# Mutating a minibinder against the ribonuclease P protein component

The target was the ribonuclease P protein component from Thermicanus, or possibly one domain of it.

Target sequence: MRIHRLKKSKDFSLTLKRGRSIADSSLVIYYKKNEESIPFRVGFSVGKKVGKAVERNYYKRILREMMRKYSLRIKNGYDLVIIARVGVREKGYQEIENSLLKLLKKASLLKGDFMV

Starting minibinder sequence: DDVMDRLREAVIDALFALAGGDENAVPEQTLIEATDEDLRAEPADGTNKIAMTANDGKRYALSVPKSISASRLRDAIREAAASDKDLTVAFIN

Here is the predicted structure of the unmutated complex.
């Protein structure tokens, strides 16, 4: 299933400036309710301290793939921004995926209890 | 907005410090660029609000659960910001 991106810089910025956030050592998720976002919309960013452009593009790409993988399990009516923090450098692919799912669950952004 | 990004990182680092490094104890929070109305508004039920200015000349409001002491959080933000030479924060109270 194709994910819907936060394309307009205004909407991306509003999510960061007005949204709620939750974080661990590797990721931050900003989220803001938007009933018109059906399906949800998501943007991606990588902190400058994570690395050079090639490294940052890698982390952006894998986060996009993970969000696509779980897209049917994510609540609609939200704008999300997923940001990689420097702690991603200490984690492998599976650990980053587990972190993403844990934060999504903690923020109540997952539909029902389908992870069981 | 580079200054707000630095402030967000300092806030997250401060919350980790207050949680003793326990990522499971780090709460949800809201950091916004604040209007006059945002600064005058009463905190939402169950939250504390911290008002700040930064070196970009803008004002910010940070909302956290009441379980987080505003005084301890302000101190932790001061400590986190002190480690970033490109970030200066002052509290409005």
């Amino acid at each position: 299933m194709r994910i819907h991106r936060l394309k307009k810089s205004k909407d991306f910025s509003l999510t960061l400036k007005r949204g709620r956030s939750i974080a661990d050592s590797s990721l931050v998720i900003y989220y803001k309710k938007n009933e018109e976002s059906i399906p949800f919309r998501v943007g991606f960013s990588v902190g400058k301290k994570v690395g050079k452009a090639v490294e940052r593009n890698y982390y952006k790409r894998i986060l996009r793939e993970m969000m696509r993988k779980y897209s049917l399990r994510i609540k609609n009516g939200y704008d999300l921004v997923i940001i990689a923090r420097v702690g991603v450098r200490e984690k492998g692919y599976q650990e980053i995926e587990n972190s993403l799912l844990k934060l999504l669950k903690k923020a109540s952004l997952l539909k029902g209890d389908f992870m069981v | 907005d580079d200054v707000m990004d630095r402030l967000r990182e300092a806030v997250i680092d401060a919350l980790f410090a207050l949680a003793g490094g326990d990522e499971n104890a780090v709460p949800e929070q809201t950091l916004i660029e604040a209007t006059d109305e945002d600064l005058r508004a009463e905190p939402a039920d169950g939250t504390n609000k911290i008002a700040m200015t930064a070196n970009d000349g803008k004002r910010y409001a940070l909302s956290v659960p009441k379980s987080i002491s505003a005084s301890r959080l302000r101190d932790a933000i001061r400590e986190a910001a002190a480690s970033d030479k490109d970030l200066t924060v002052a509290f409005i109270n």

All structures and effects on binding described here were inferred by computation, not observed in experiments.

## Arg8Ile

Arg8Ile, in the binder's first helix, was predicted to weaken binding relative to the starting design, which served as the initial baseline. The mutation exchanged a long, charged hydrogen-bond donor for a branched hydrocarbon. Neither design could be placed reliably on the target, so no particular contact could explain the difference.

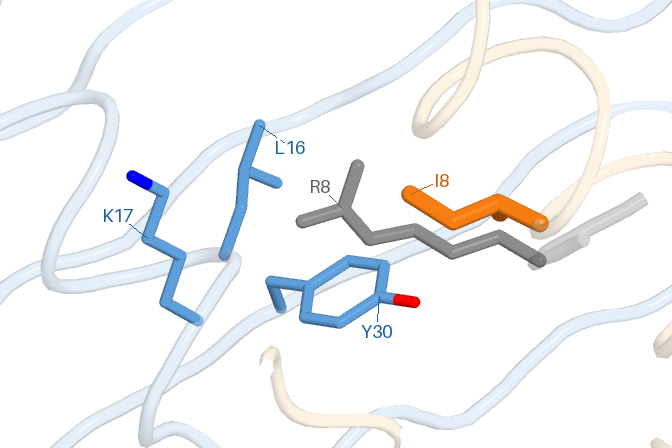
Arg8Ile is shown with target Leu16, Lys17 and Tyr30, with the old side chain in gray, the new one in orange and the target's residues in blue. Dashes in these pictures mark polar contacts in a single prediction; the text counts only contacts that most of the models share.

## Glu9Phe

With Glu9Phe, one position further along the same helix, the variant came out behind in the prediction. An aromatic ring replaced a carboxylate, removing a negative charge that might have suited this lysine- and arginine-rich target. That was only a guess, since the binding mode remained uncertain.

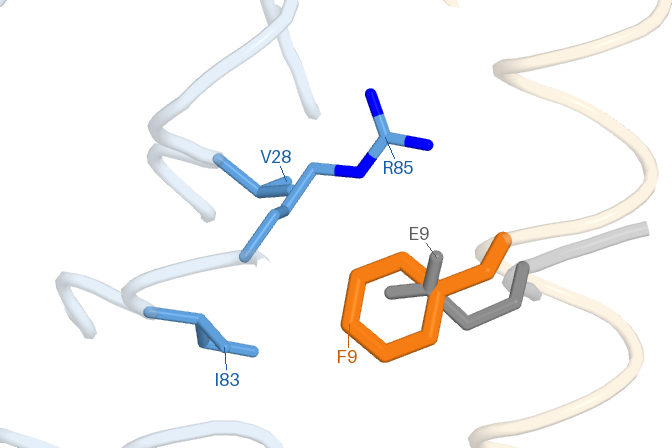
Glu9Phe is shown with target Val28, Ile83 and Arg85.

## Glu9Arg

Reversing the charge with Glu9Arg also reduced predicted binding. There was again no dependable model of the complex, but two very different replacements had now fallen behind, hinting that the glutamate itself was useful.

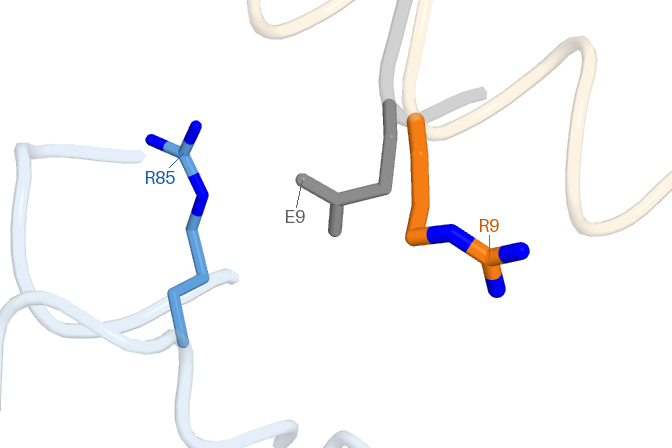
Glu9Arg is shown with target Arg85.

## Ile12Val/Asp38Trp

The Ile12Val/Asp38Trp variant finished behind the baseline in the prediction. It shortened a hydrophobic side chain in the binder's first helix and replaced an acid in the second helix with a bulky ring system. The docking was unresolved, and the two effects could not be separated.

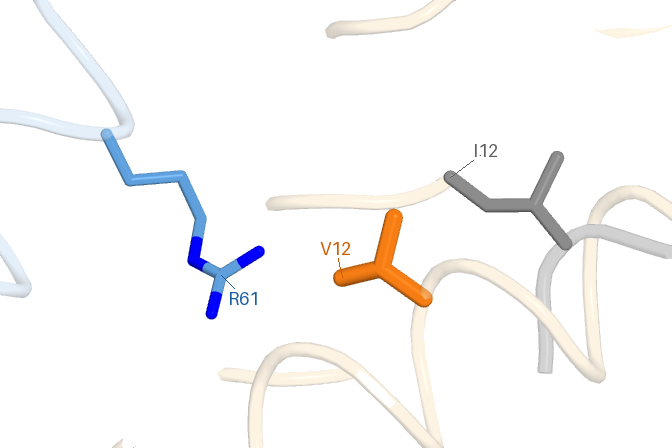
Ile12Val is shown with target Arg61, with the old binder laid onto the new pose.

## Glu28Gly/Gln29Asp

Glu28Gly/Gln29Asp, in the binder's first strand, was predicted to weaken binding. Glycine and aspartate both tend to be poor strand formers, so the pair may have made this segment less stable. No trustworthy contacts were available to check that idea.

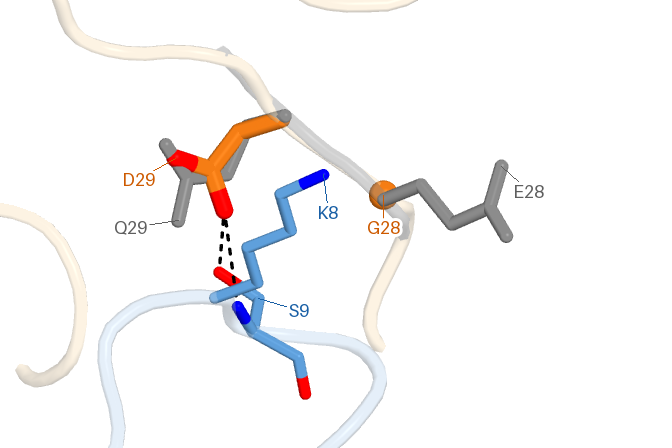
Gln29Asp and Glu28Gly are shown with target Lys8 and Ser9, with the old binder laid onto the new pose.

## Leu31Phe/Asp38Gln

Predicted binding was reduced by Leu31Phe/Asp38Gln, which enlarged a side chain in the binder's first strand and neutralized one in its second helix. This was another variant to fall behind after losing Asp38, but each had carried a second mutation, and neither had a well-defined position on the target.

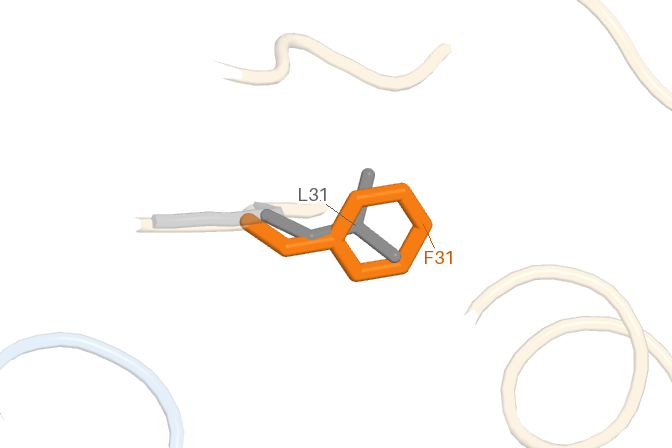
Leu31Phe is shown with the old binder laid onto the new pose and no target residue close enough to be drawn.

## Arg8Glu/Leu31Tyr

Arg8Glu/Leu31Tyr came out behind in the prediction. It reversed a charge in the binder's first helix and added a phenol ring to the first strand. The complex stayed too uncertain to interpret, although extra negative charge evidently did not guarantee a gain against this basic target.

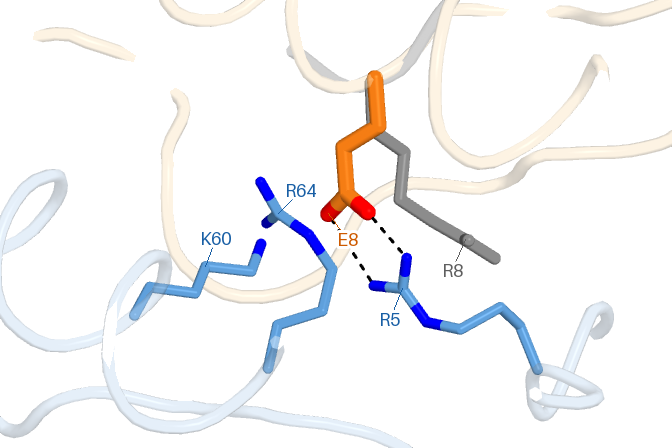
Arg8Glu is shown with target Arg5, Lys60 and Arg64, with the old binder laid onto the new pose.

## Asp13Thr/Ile32Leu

Asp13Thr/Ile32Leu was likewise predicted to weaken binding. The binder's first helix lost an acid, and its first strand lost a beta-branched residue of the kind strands favor. Either could have mattered, but the models offered no firm contacts, and the starting design remained the baseline.

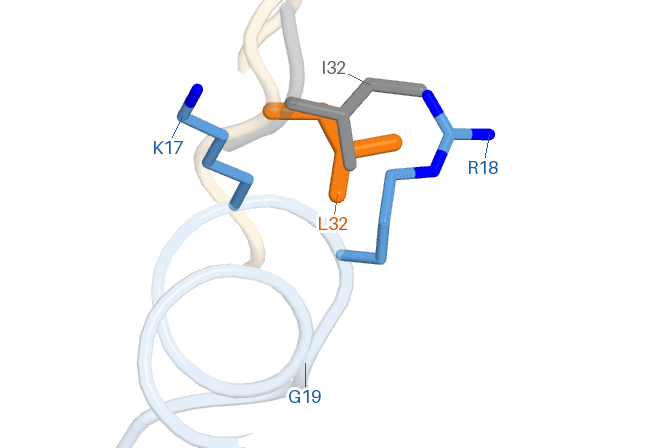
Ile32Leu is shown with target Lys17, Arg18 and Gly19.

## Gln29Tyr/Glu33Ala

Gln29Tyr/Glu33Ala, both in the binder's first strand, came out ahead in the prediction and became the new baseline. For the first time, the binder settled into a well-defined position. Its Tyr29 packed against target Ser21 and hydrogen-bonded with it, including backbone to backbone, while its Ala33 formed a backbone hydrogen bond with target Lys17.

Ser21 lies in a strand of the target, so the arrangement suggested two strands pairing edge to edge. Tyrosine favors strand geometry and offers a broad packing surface, which may have supported that pairing. Because the mutations arrived together, however, neither could be given the credit.

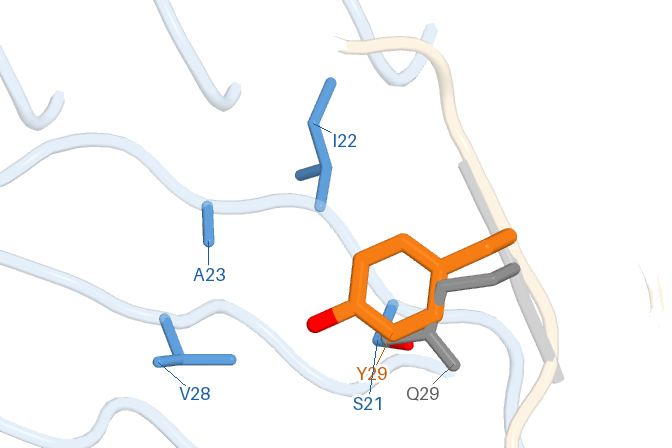
Gln29Tyr is shown with target Ser21, Ile22, Ala23 and Val28.

## Glu9Tyr

The modelled interface deteriorated sharply with Glu9Tyr. In the baseline, binder Glu9 lay against Arg85, in a loop of the target, and formed a salt bridge with it. Tyrosine could not supply that negative charge, and the variant no longer docked convincingly. A need for an acid opposite Arg85 would also account for the earlier results with phenylalanine and arginine.

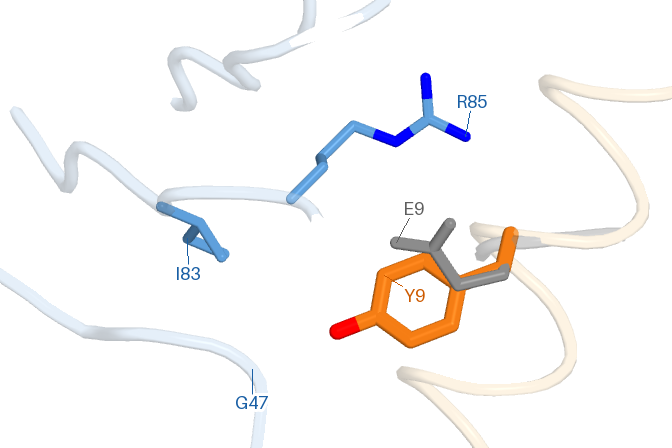
Glu9Tyr is shown with target Gly47, Ile83 and Arg85, with the variant laid onto the earlier design's pose.

## Glu9Arg/Tyr29Glu

Glu9Arg/Tyr29Glu fell far behind in the prediction, and its placement on the target became uncertain. Binder Arg9 put a positive charge where glutamate had paired with target Arg85, while binder Glu29 removed the ring that had rested on target Ser21. Repulsion and poorer strand packing were both plausible causes, in unknown proportions.

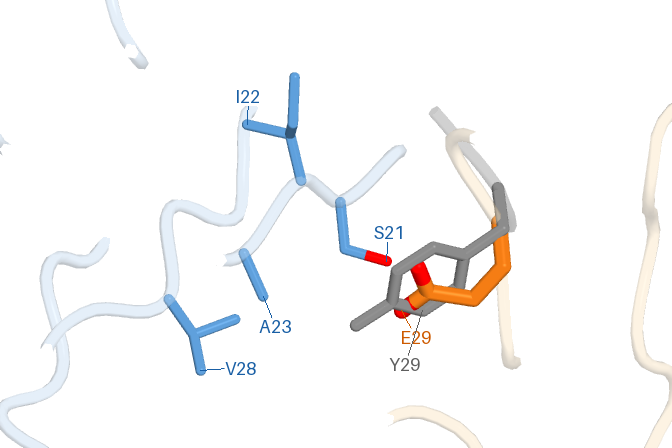
Tyr29Glu is shown with target Ser21, Ile22, Ala23 and Val28, with the variant laid onto the earlier design's pose.

## Glu28Gln/Tyr29His

Predicted binding was reduced with Glu28Gln/Tyr29His. In the baseline, binder Glu28 made a salt bridge with target Arg20, packed against target Ile22 and hydrogen-bonded to target Tyr31. Glutamine kept the length but lacked the charge, and histidine offered target Ser21 a smaller, more polar ring than tyrosine had. These fairly conservative mutations together left no reliable binding mode, suggesting that this stretch of strand tolerated little change.

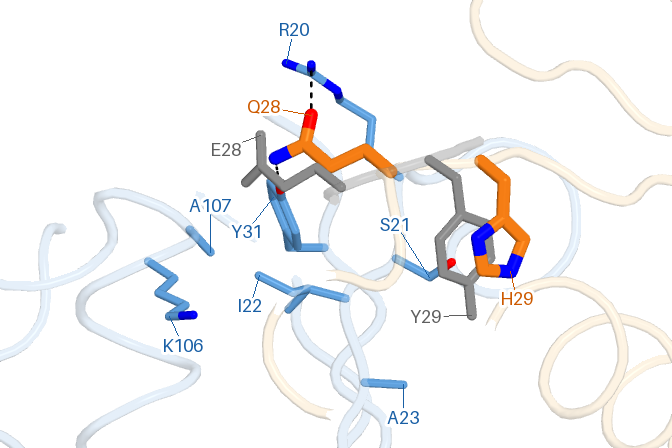
Glu28Gln and Tyr29His are shown with target Arg20, Ser21, Ile22, Ala23, Tyr31, Lys106 and Ala107.

## Phe16Leu

Phe16Leu, in the binder's first helix, was predicted to strengthen binding greatly and was carried into the baseline. The phenylalanine had packed against Asp24 and Ser25 in a target loop, whereas the smaller leucine packed against Asp24 alone.

The surrounding contacts shifted too. Binder Arg8 left target Ile83 to pack against target Leu16 and hydrogen-bond to its backbone, and binder Glu28 moved its packing from target Ile22 to target Tyr31. An unfavorable approach between binder Arg6 and target Lys49, both positive, disappeared. Removing the rigid ring may have let the helix seat more comfortably, which would explain how less local contact could accompany a better prediction.

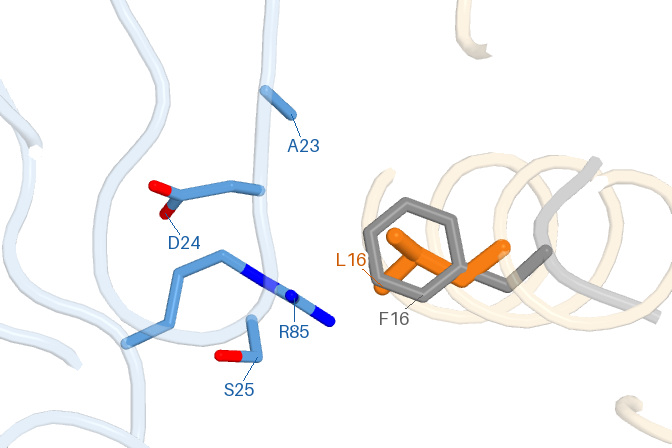
Phe16Leu is shown with target Ala23, Asp24, Ser25 and Arg85.

## Pro27Tyr

With Pro27Tyr, in the binder's first strand, predicted binding was greatly reduced. The proline had only grazed target Ser21 and Ile22. Tyrosine, which has the backbone NH that proline lacks, formed a backbone hydrogen bond with target Ala23.

Elsewhere, binder Val26 gained packing against target Ile22 and Lys102, and binder Leu16 shifted from target Asp24 to Ser25. Hydrogen bonds were lost between binder Asn24 and target Lys106, and between binder Glu28 and target Tyr31. This mixture of gains and losses did not clearly explain so large a drop.

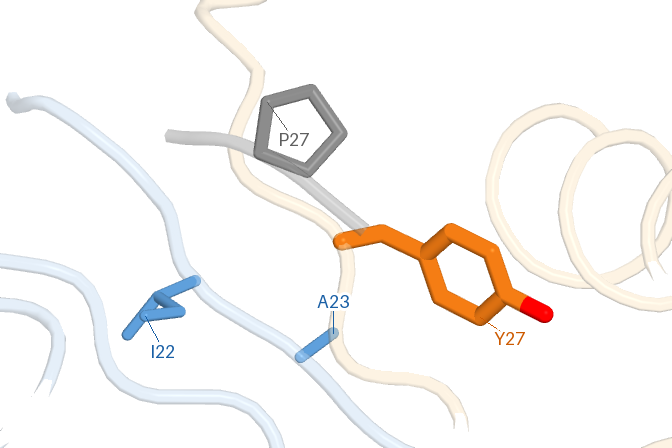
Pro27Tyr is shown with target Ile22 and Ala23.

## Glu28Asp

Glu28Asp came out far behind in the prediction. Binder Glu28 had both hydrogen-bonded to target Tyr31 and packed against it. The shorter aspartate kept the hydrogen bond and made a salt bridge with target Arg20, but gave up the packing. Glutamate's extra reach and greater compatibility with a strand may have mattered more than the ion pair, although the contacts alone did not account for the size of the effect.

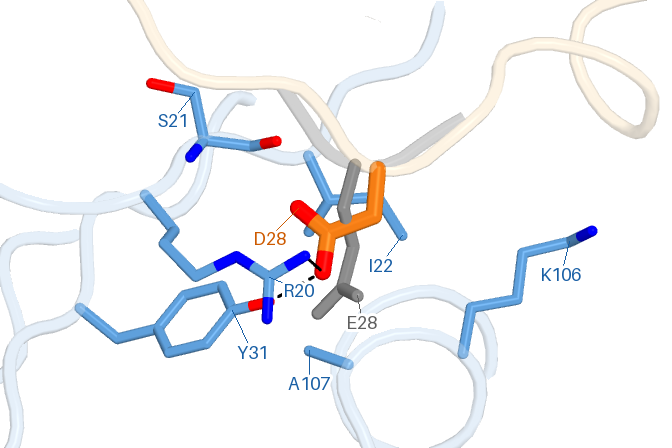
Glu28Asp is shown with target Arg20, Ser21, Ile22, Tyr31, Lys106 and Ala107.

## Leu31Glu

Leu31Glu caused the modelled interface to deteriorate markedly. At this position in the binder's first strand, both residues made only marginal contact with target Leu16 and Lys17, but the hydrogen bond from binder Arg8 to the backbone of target Leu16 disappeared. The effect may therefore have been indirect, with leucine helping to hold nearby binder groups in place. The earlier variants with phenylalanine or tyrosine here were consistent with a preference for leucine, though both had carried other mutations.

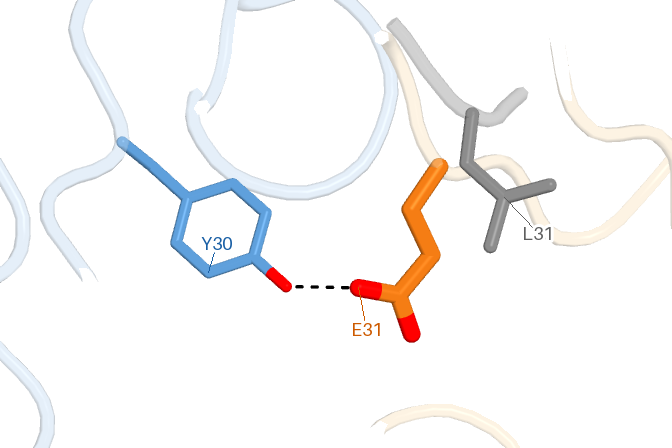
Leu31Glu is shown with target Tyr30.

## Pro27Phe/Ala33Glu

Pro27Phe/Ala33Glu, in the binder's first strand, improved predicted binding and was kept. Binder Phe27 formed a backbone hydrogen bond with target Ala23 that proline had not made. Binder Ala33 had by then been only brushing target Lys17 and Arg18. The restored glutamate made a salt bridge and a backbone hydrogen bond with Lys17, along with a hydrogen bond to Arg18.

The other shifts matched those seen with Pro27Tyr, including the new packing of binder Val26 and the lost hydrogen bonds of binder Asn24 and Glu28. Since the outcomes were opposite, those shared changes were unlikely to be the explanation. The difference could have come from Glu33, from the absence of the tyrosine hydroxyl, or from both.

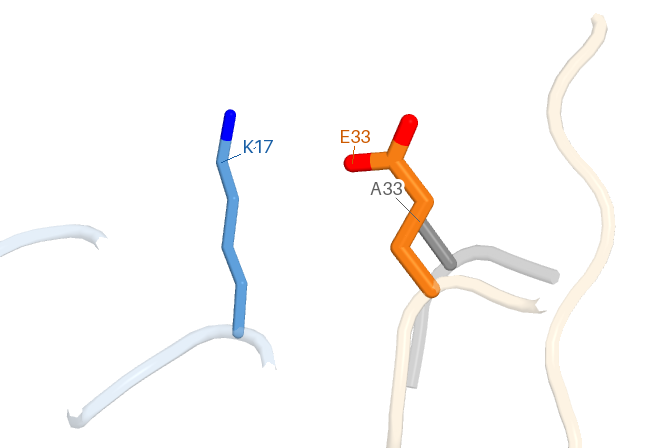
Ala33Glu is shown with target Lys17.

## The resulting design

This last variant was the best overall, with a confidently modelled interface and predicted binding far better than the starting design's. It carried Phe16Leu/Pro27Phe/Gln29Tyr, position 33 having returned to its original glutamate.

Final sequence: DDVMDRLREAVIDALLALAGGDENAVFEYTLIEATDEDLRAEPADGTNKIAMTANDGKRYALSVPKSISASRLRDAIREAAASDKDLTVAFIN

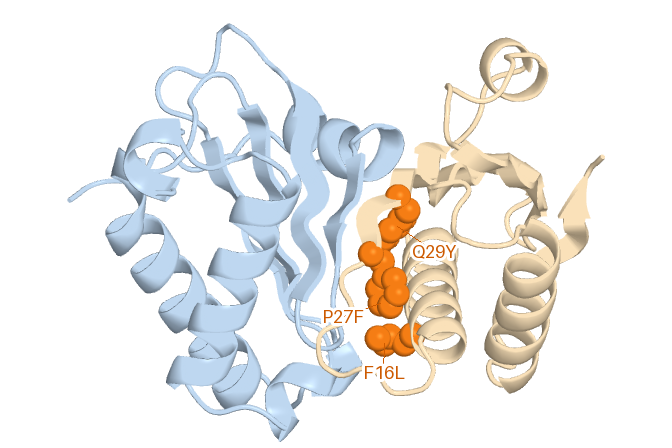
The whole final complex is shown with the target in pale blue, the binder in pale orange and the side chains that differ from the start as orange spheres.

## What the predictions favored against this target

The predictions favored a binder strand running along target residues 17 to 23, with backbone hydrogen bonds from binder Phe27 to target Ala23, Tyr29 to Ser21, and Glu33 to Lys17. Tyrosine was the preferred residue tested at binder position 29, though it was never changed alone. Phenylalanine at position 27 was supported only in combination with Glu33.

They also favored acids placed opposite specific basic residues. In the final model, binder Glu9 and Asp13 paired with target Arg85, Glu33 with Lys17, and Asp38 with Arg18. Glu9 had the strongest support, as every replacement fell behind.

Mostly nonpolar side chains supplied the packing. Binder Ile12 lay against target Ala23, Val28 and Arg85, and binder Val26 against target Ile22, Lys102, Leu103 and Lys106. Binder Met4 and Ile32 both met target Lys17. The models preferred leucine to phenylalanine at binder position 16, beside the target's Asp24–Ser25 loop, and favored retaining binder Arg8, which reached the backbone of target Leu16.

The predictions argued against aromatic or positive residues at binder position 9, tyrosine alone at 27, aspartate at 28 and glutamate at 31. Positive charge near the target's basic side chains also looked undesirable, and one untested example remained, with binder Lys58 close to target Lys17. Finally, an added hydrogen bond or salt bridge did not by itself ensure better predicted binding.